Student: Which surface of the target does the binder cover? The target is a toxin from Azospirillum, or possibly one domain of it: MHCWDDAKNEANRAKHGIDFAAAVLVFEALTVEFEVADSLARYGEVRLNAFGTIADRLFLCVYTPRCGWRHIISLRRASKKEVQLYG

The starting minibinder is: NALLYFYKRKEEVLSKMVAKGASNDELDEADDELNDLLDEEDEDTEEAYDRIIDKFEEKVLKQ

A model of the two together, with the target as the first chain:
């Protein structure tokens, strides 16, 4: 189950052209997932980077895990350099 | 690995912003801008990434 802040979703659509509802597709084809270093100290919450493939393109979803769901913070296409490293 | 070096430098800048009272929204905006600058950079070297990070850090931490 995925949830998010509506204002954050609107900002993400404006910036990246991607709706957070697409996050499920990232997790269906997850390539790699790892913690954002020091996220608890920096943000007050644990954050994770999830790279996954949608239609042969790598995407990055940043989220905070909750009890039984993911709270989506951002969703964008992976950069060229990120594709080289994680793709 | 120069990309991992960039991410380390980015985390250092974000942590300094926290120390100066940045909100989570401000941190998210900075992260987005730094990622955009990384994507625009053609070189994959620590020197190129230092130029990006140092310029950004001067803008946000010395204003």
């Amino acid at each position: 189950m995925h949830c998010w802040d509506d204002a954050k979703n609107e900002a993400n659509r404006a910036k990246h052209g991607i709706d957070f509802a697409a996050a499920v597709l990232v997790f269906e084809a997850l390539t790699v997932e790892f913690e954002v270093a020091d996220s608890l100290a920096r943000y007050g919450e644990v954050r994770l980077n999830a790279f996954g493939t949608i239609a042969d393109r790598l995407f990055l979803c940043v989220y905070t895990p909750r009890c039984g769901w993911r709270h989506i913070i951002s969703l964008r296409r992976a950069s060229k350099k990120e594709v080289q490293l994680y793709g | 690995n120069a990309l991992l070096y960039f991410y380390k430098r980015k985390e250092e800048v974000l942590s300094k912003m926290v120390a100066k009272g940045a909100s989570n929204d401000e941190l998210d905006e900075a992260d987005d801008e730094l990622n955009d600058l990384l994507d625009e950079e053609d070189e994959d070297t620590e020197e190129a990434y230092d130029r990006i990070i140092d310029k950004f850090e001067e803008k946000v931490l010395k204003q």

Tutor: The site spans helices, strands and loops, and is rich in charged side chains. All the structures and binding effects here are computed, and only experiments could confirm them.

Student: The first trial changes the binder's glutamate 11 to glutamine in helix 1 and aspartate 28 to asparagine in helix 2. Should I worry about binding?

Tutor: Yes, it is predicted to worsen. Both substitutions remove a negative charge, but neither design docks convincingly, so contacts cannot explain the loss. The starting design remains the parent sequence, the best so far.

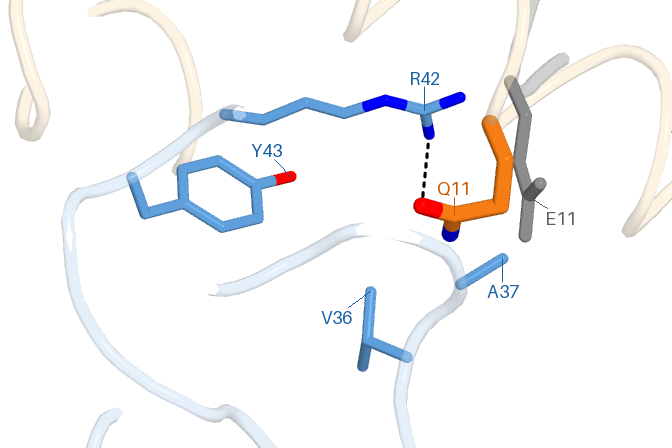
Glutamate 11 to glutamine near the target's Arg42 and Tyr43, with the old side chain gray, the new one orange and target residues blue. Dashes in these pictures mark polar contacts in a single prediction; a bond that most other predictions lack is treated as absent in the text.

Student: Does leucine 38 to alanine, in helix 2, improve complementarity?

Tutor: No, predicted binding is about the same. The shorter side chain still gives no reliable placement, and the substitution is not kept.

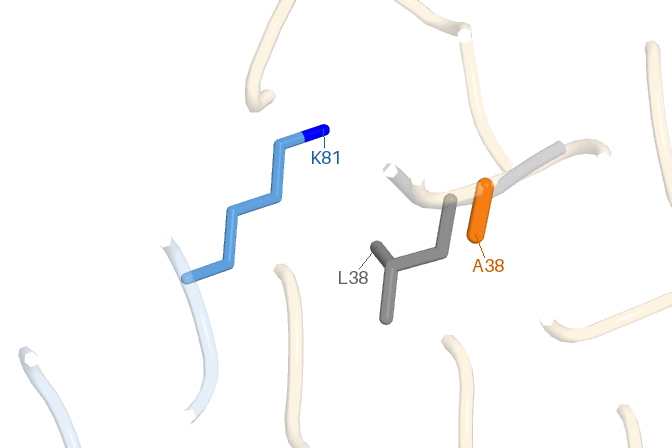
Leucine 38 to alanine beside the target's Lys81.

Student: How would pairing leucine 38 to alanine with valine 18 to alanine, in helix 1, change engagement?

Tutor: It strengthens predicted engagement, and a well-defined complex appears. Ala18 rests against the target's Arg42, and the backbone of Ala38 hydrogen-bonds to the target's Lys81. Since Ala38 alone did little, Ala18 seems to matter, alone or in combination, perhaps by allowing a closer approach. Both enter the parent sequence.

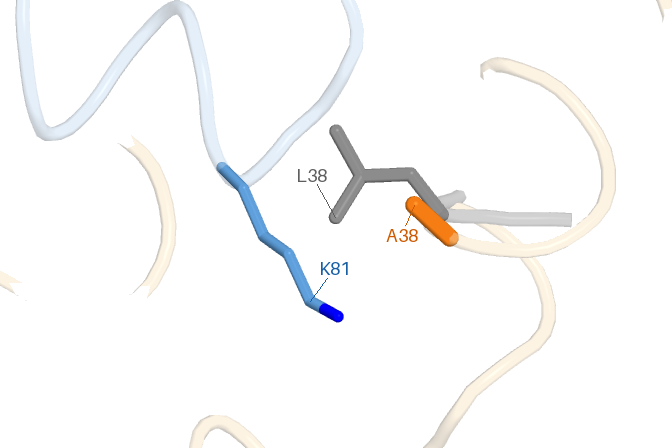
Leucine 38 to alanine, shown with the target's Lys81.

Student: After serine 15 to asparagine, in helix 1, how well does it bind?

Tutor: Probably about as well as before. Serine hydrogen-bonds to the target's Arg42, and the longer amide also reaches the target's Asp38, with no evident benefit. Serine stays.

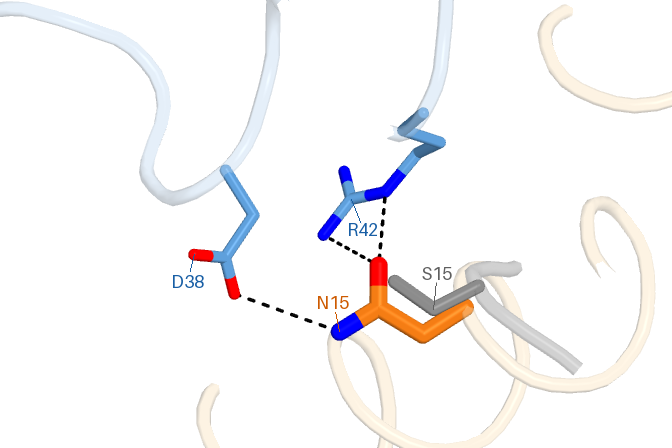
Serine 15 to asparagine near the target's Asp38 and Arg42.

Student: Does asparagine 24 to leucine, in helix 2, weaken the interaction?

Tutor: Yes, in the model it does. Asn24 lies against the target's Tyr43 and hydrogen-bonds to its backbone. Leucine keeps the packing but has no polar group for that bond, which likely explains the loss.

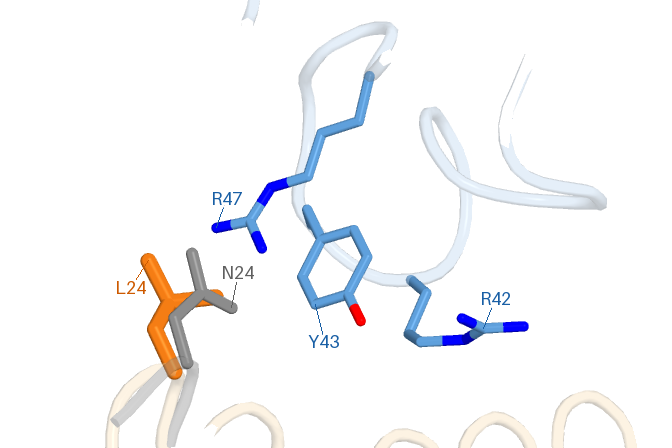
Asparagine 24 to leucine by the target's Arg42, Tyr43 and Arg47.

Student: Is binding lower or higher after aspartate 28 to glycine and aspartate 39 to tyrosine, both in helix 2?

Tutor: Predicted to be lower, and the placement becomes uncertain. Asp28 forms salt bridges with the target's Lys8 and Arg47, while Asp39 only grazes its Ser79 and Lys80. Glycine cannot make those bridges and may loosen the helix, though tyrosine could share the blame.

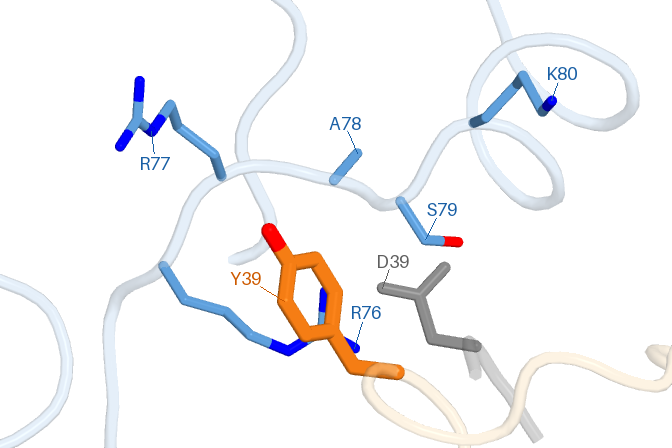
Aspartate 39 to tyrosine along the target's Arg76 to Lys80.

Student: I'm worried glutamate 11 to arginine might wreck binding. Should I be?

Tutor: No, it is expected to enhance it, and Arg11 joins the parent sequence. Glutamate has a salt bridge, a backbone hydrogen bond and packing with the target's Arg42. Arginine lies against the target's Ala37 and Arg42, bringing like charges together, and the binder's Leu14 loses its packing on Arg42. These contacts do not readily explain the gain.

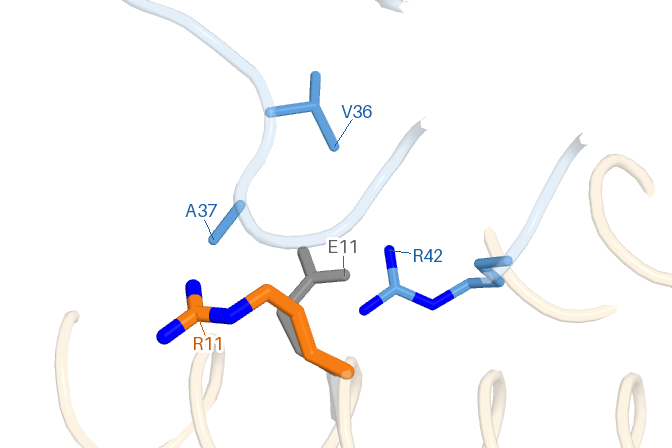
Glutamate 11 to arginine near the target's Val36, Ala37 and Arg42.

Student: Does complementarity improve with leucine 4 to glutamine in helix 1, asparagine 24 to serine, and tyrosine 49 to leucine in helix 3?

Tutor: No, predicted binding is far worse, with no dependable pose. In the parent sequence, Leu4 packs against the target's Leu85, Asn24 holds its Tyr43, and Tyr49 hydrogen-bonds to its Lys81. The substitutions respectively add polarity, shorten reach and remove a hydroxyl, so any could contribute.

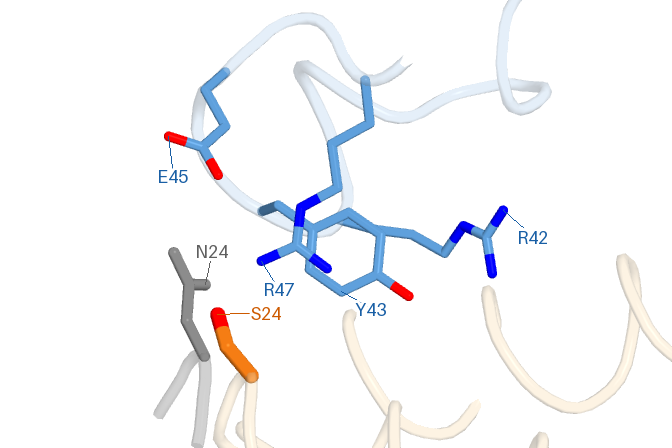
Asparagine 24 to serine near the target's Tyr43, Glu45 and Arg47.

Student: How would aspartate 44 to glutamate, in a binder loop, change engagement?

Tutor: It weakens modelled engagement. The longer side chain turns a glancing contact with the target's Lys81 into packing, but the binder's Asp36 loses its salt bridge to the target's Lys15. That trade may be unfavorable.

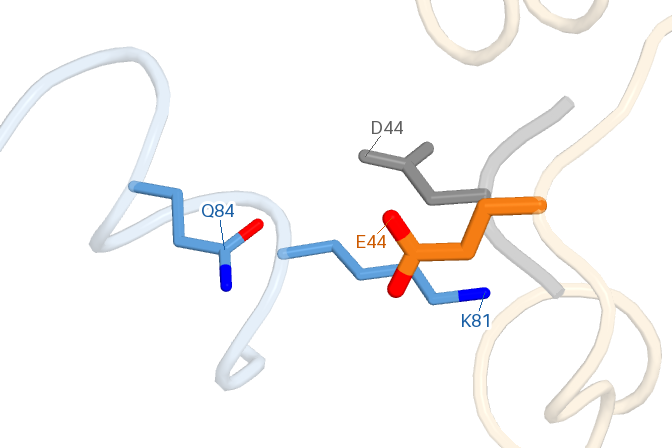
Aspartate 44 to glutamate near the target's Lys81 and Gln84.

Student: After leucine 14 to tyrosine, in helix 1, how well does it bind?

Tutor: Probably far less well. Leucine just brushes the target's Arg42 and Tyr43, yet with tyrosine the binder has no reliable position. There may be too little room for the ring.

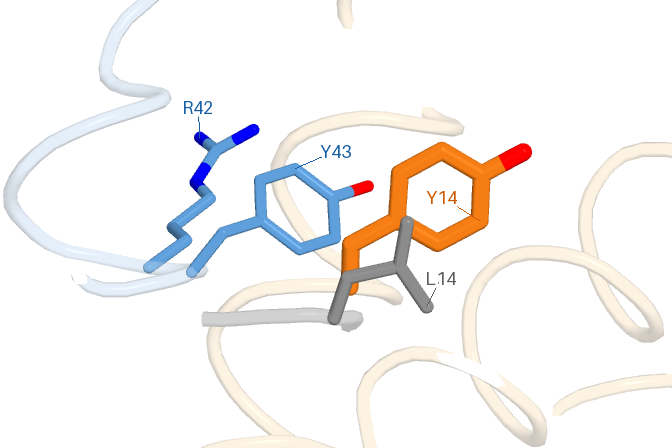
Leucine 14 to tyrosine beside the target's Arg42 and Tyr43.

Student: Does arginine 11 to serine weaken the interaction?

Tutor: No, it is essentially unaffected in the prediction. Serine trades arginine's packing and charge repulsion for hydrogen bonds with the target's Arg42, and the binder's Leu14 packs there again. These effects may balance, and arginine stays.

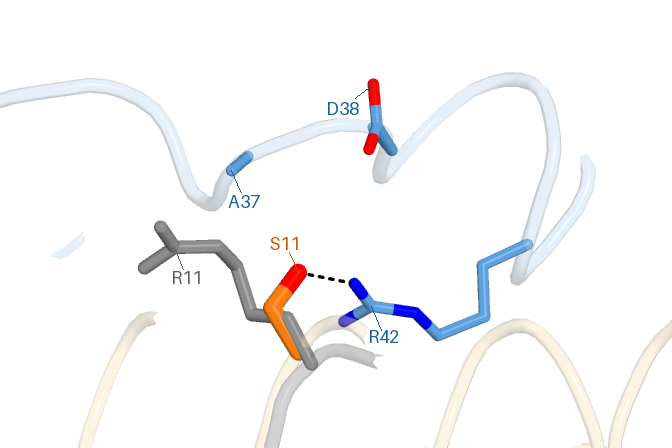
Arginine 11 to serine near the target's Ala37, Asp38 and Arg42.

Student: Is binding lower or higher after tyrosine 7 to histidine in helix 1 and leucine 27 to isoleucine in helix 2?

Tutor: Much lower by prediction, without a convincing pose. Tyr7 packs against and hydrogen-bonds to the target's Glu82, while Leu27 rests on its Tyr43. Histidine is shorter and isoleucine branches nearer the backbone, so either might spoil the fit.

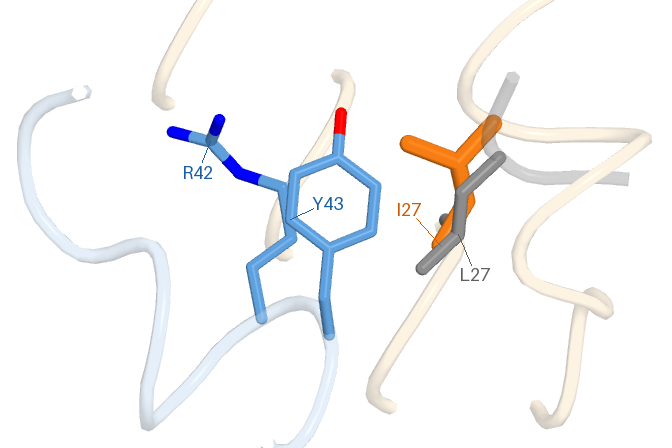
Leucine 27 to isoleucine beside the target's Arg42 and Tyr43.

Student: Should I worry about aspartate 39 to tyrosine together with tyrosine 49 to proline?

Tutor: Yes, binding is predicted to worsen. Tyr39 gains hydrogen bonds to the target's Arg76 and the backbone of its Arg77 and Ser79. However, the target's Lys81 loses its bonds to the binder's Tyr49 and Ala38. Proline may also distort helix 3, but the substitutions' effects cannot be separated.

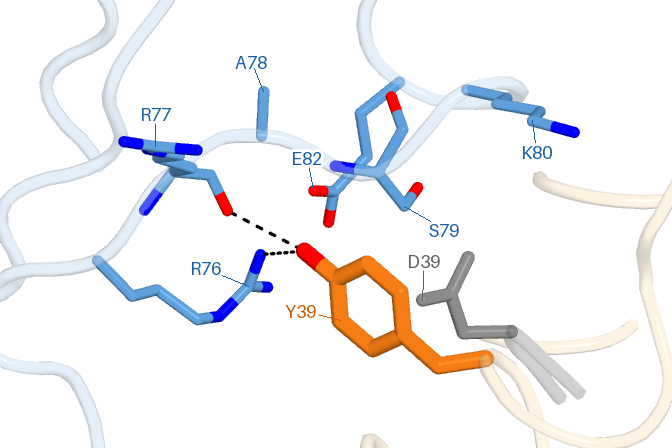
Aspartate 39 to tyrosine near the target's Arg76, Arg77 and Ser79.

Student: Does asparagine 35 to isoleucine, in helix 2, improve complementarity?

Tutor: Yes, predicted binding improves, and Ile35 is carried forward. Asparagine skims the target's Arg76, while isoleucine also lightly touches its Ser79 and Glu82. The binder's Asp39 gains hydrogen bonds to the target's Ser79 and Lys80 backbone, and Tyr7 shifts onto the target's Leu85. Contacts with the target's Glu82 and Lys15 are lost elsewhere, so the benefit may come from the interface resettling overall.

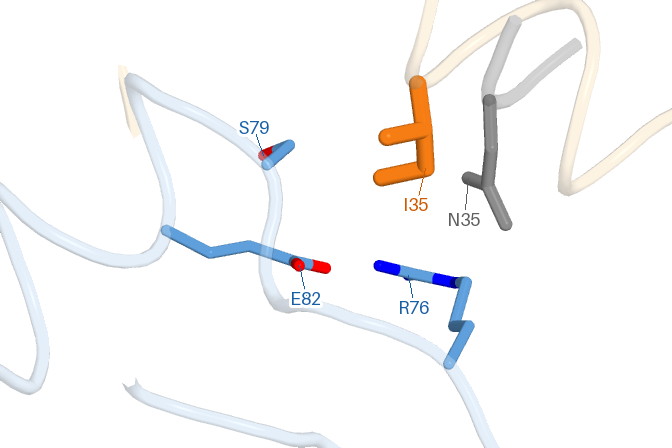
Asparagine 35 to isoleucine near the target's Arg76, Ser79 and Glu82.

Student: With Ile35 in place, how would arginine 11 to serine change engagement?

Tutor: This time it weakens predicted engagement. Serine again replaces packing with hydrogen bonds to the target's Arg42, so the contacts do not explain the different outcome. A substitution's effect can apparently depend on the surrounding sequence.

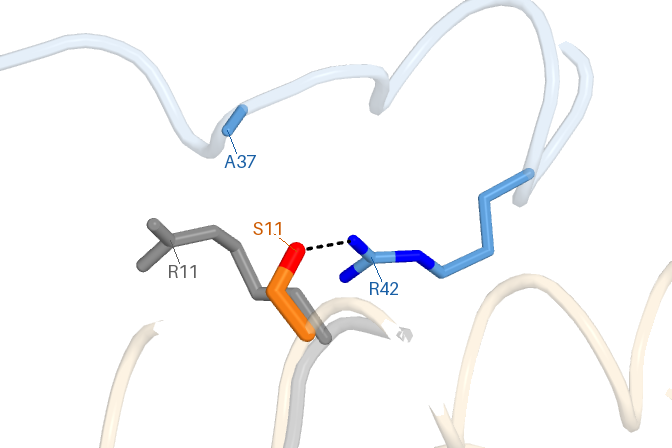
Arginine 11 to serine beside the target's Ala37 and Arg42.

Student: After leucine 3 to phenylalanine, in helix 1, how well does it bind?

Tutor: Probably better, and Phe3 enters the parent sequence. Leucine packs against the target's Lys81 and Leu85, and the broader ring also covers its Glu82, plausibly filling that surface better. The binder's Tyr7 returns from Leu85 to Glu82, and its Asp32 gains a salt bridge to the target's Arg76.

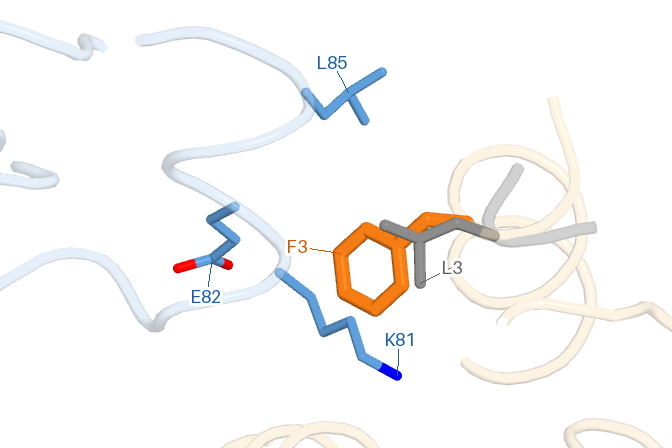
Leucine 3 to phenylalanine against the target's Lys81, Glu82 and Leu85.

Student: Do serine 15 to asparagine, aspartate 32 to glutamate in helix 2, and threonine 45 to serine in a loop weaken the interaction?

Tutor: Yes, according to the prediction. Asn15 adds contact with the target's Asp38, while the binder's Arg11 shifts there from Arg42. Glu32 keeps the salt bridge to the target's Lys15 but exchanges the one to Arg76 for a hydrogen bond to its His16. Binder position 45 has no lasting contact either way. This trial alone cannot assign blame.

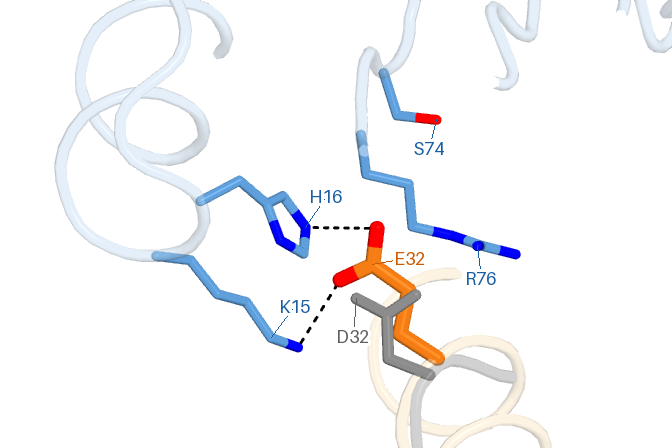
Aspartate 32 to glutamate near the target's Lys15, His16 and Arg76.

Student: Is binding lower or higher with just serine 15 to asparagine?

Tutor: Predicted to be lower, so it could account for the previous loss. Asparagine still bonds to the target's Arg42 and adds Asp38, but Arg11 leaves Arg42 and Phe3 loses the target's Leu85. Harmless earlier, the larger side chain may disturb how this parent sequence sits.

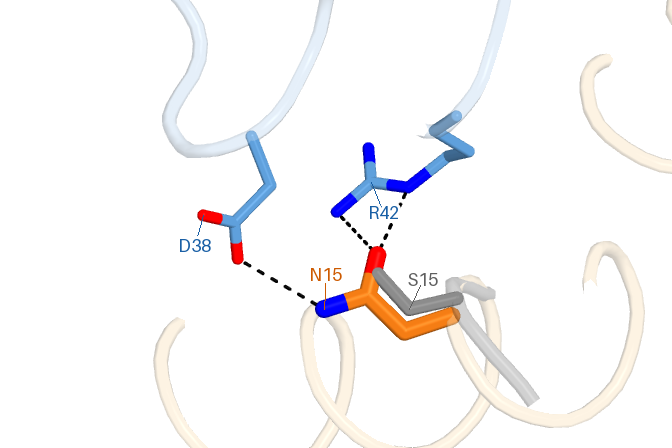
Serine 15 to asparagine, shown with the target's Asp38 and Arg42.

Student: Should I worry about tyrosine 7 to leucine, aspartate 32 to glutamate, and leucine 37 to isoleucine in helix 2?

Tutor: No, they are expected to enhance binding, and all are kept. Leu7 gives up the target's Glu82 and lightly meets its Leu85 and Tyr86, while the binder's Ile35 packs against Glu82. Glu32 again engages the target's Lys15 and His16 at the expense of Arg76, and binder position 37 makes no consistent contact before or after. Arg11's repulsion with the target's Arg42 also disappears. No single substitution can take the credit.

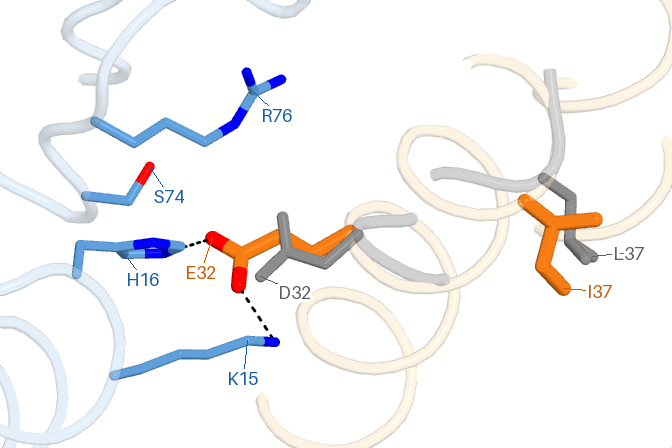
Aspartate 32 to glutamate and leucine 37 to isoleucine, with the target's Lys15, His16 and Arg76.

Student: Which design is best overall?

Tutor: That last one, with a confidently modelled interface and far better predicted binding than the start: NAFLYFLKRKREVLSKMAAKGASNDELDEADEELIDIADEEDEDTEEAYDRIIDKFEEKVLKQ

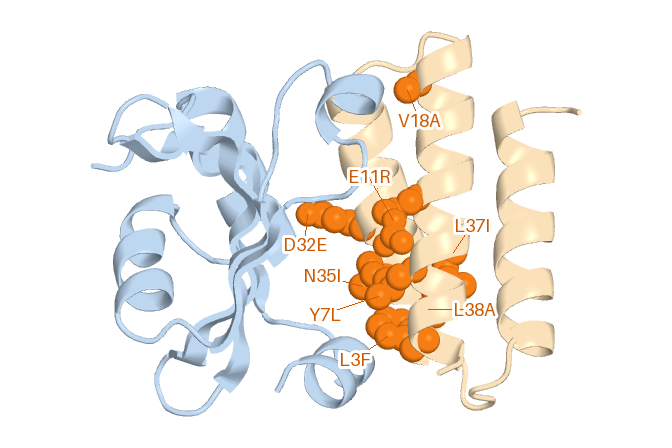
The final complex, with the target pale blue, the binder pale orange and side chains that differ from the start as orange spheres.

Student: So what does this target want from a binder?

Tutor: The predictions favor nonpolar side chains on the target's Lys81, Glu82 and Leu85, supplied by the binder's Phe3, Leu4 and Ile35. Around the target's Arg42, they favor small Ser15 and Ala18 alongside Arg11. At the target's Tyr43, Leu27 provides packing and Asn24 adds a hydrogen bond to the backbone.

Acidic binder residues meet the target's positive charges: Asp25 and Asp28 at Lys8, Asp28 at Arg47, and Glu32 at Lys15. The target's Lys80 and Lys81 region takes hydrogen bonds from the binder's Ala38, Asp39, Glu41 and Tyr49.

The predictions argue against tyrosine at binder position 14, asparagine at 15, leucine at 24 and glutamate at 44. Removing Asp28 or Tyr49 also looks risky, although those changes come only in combination with others.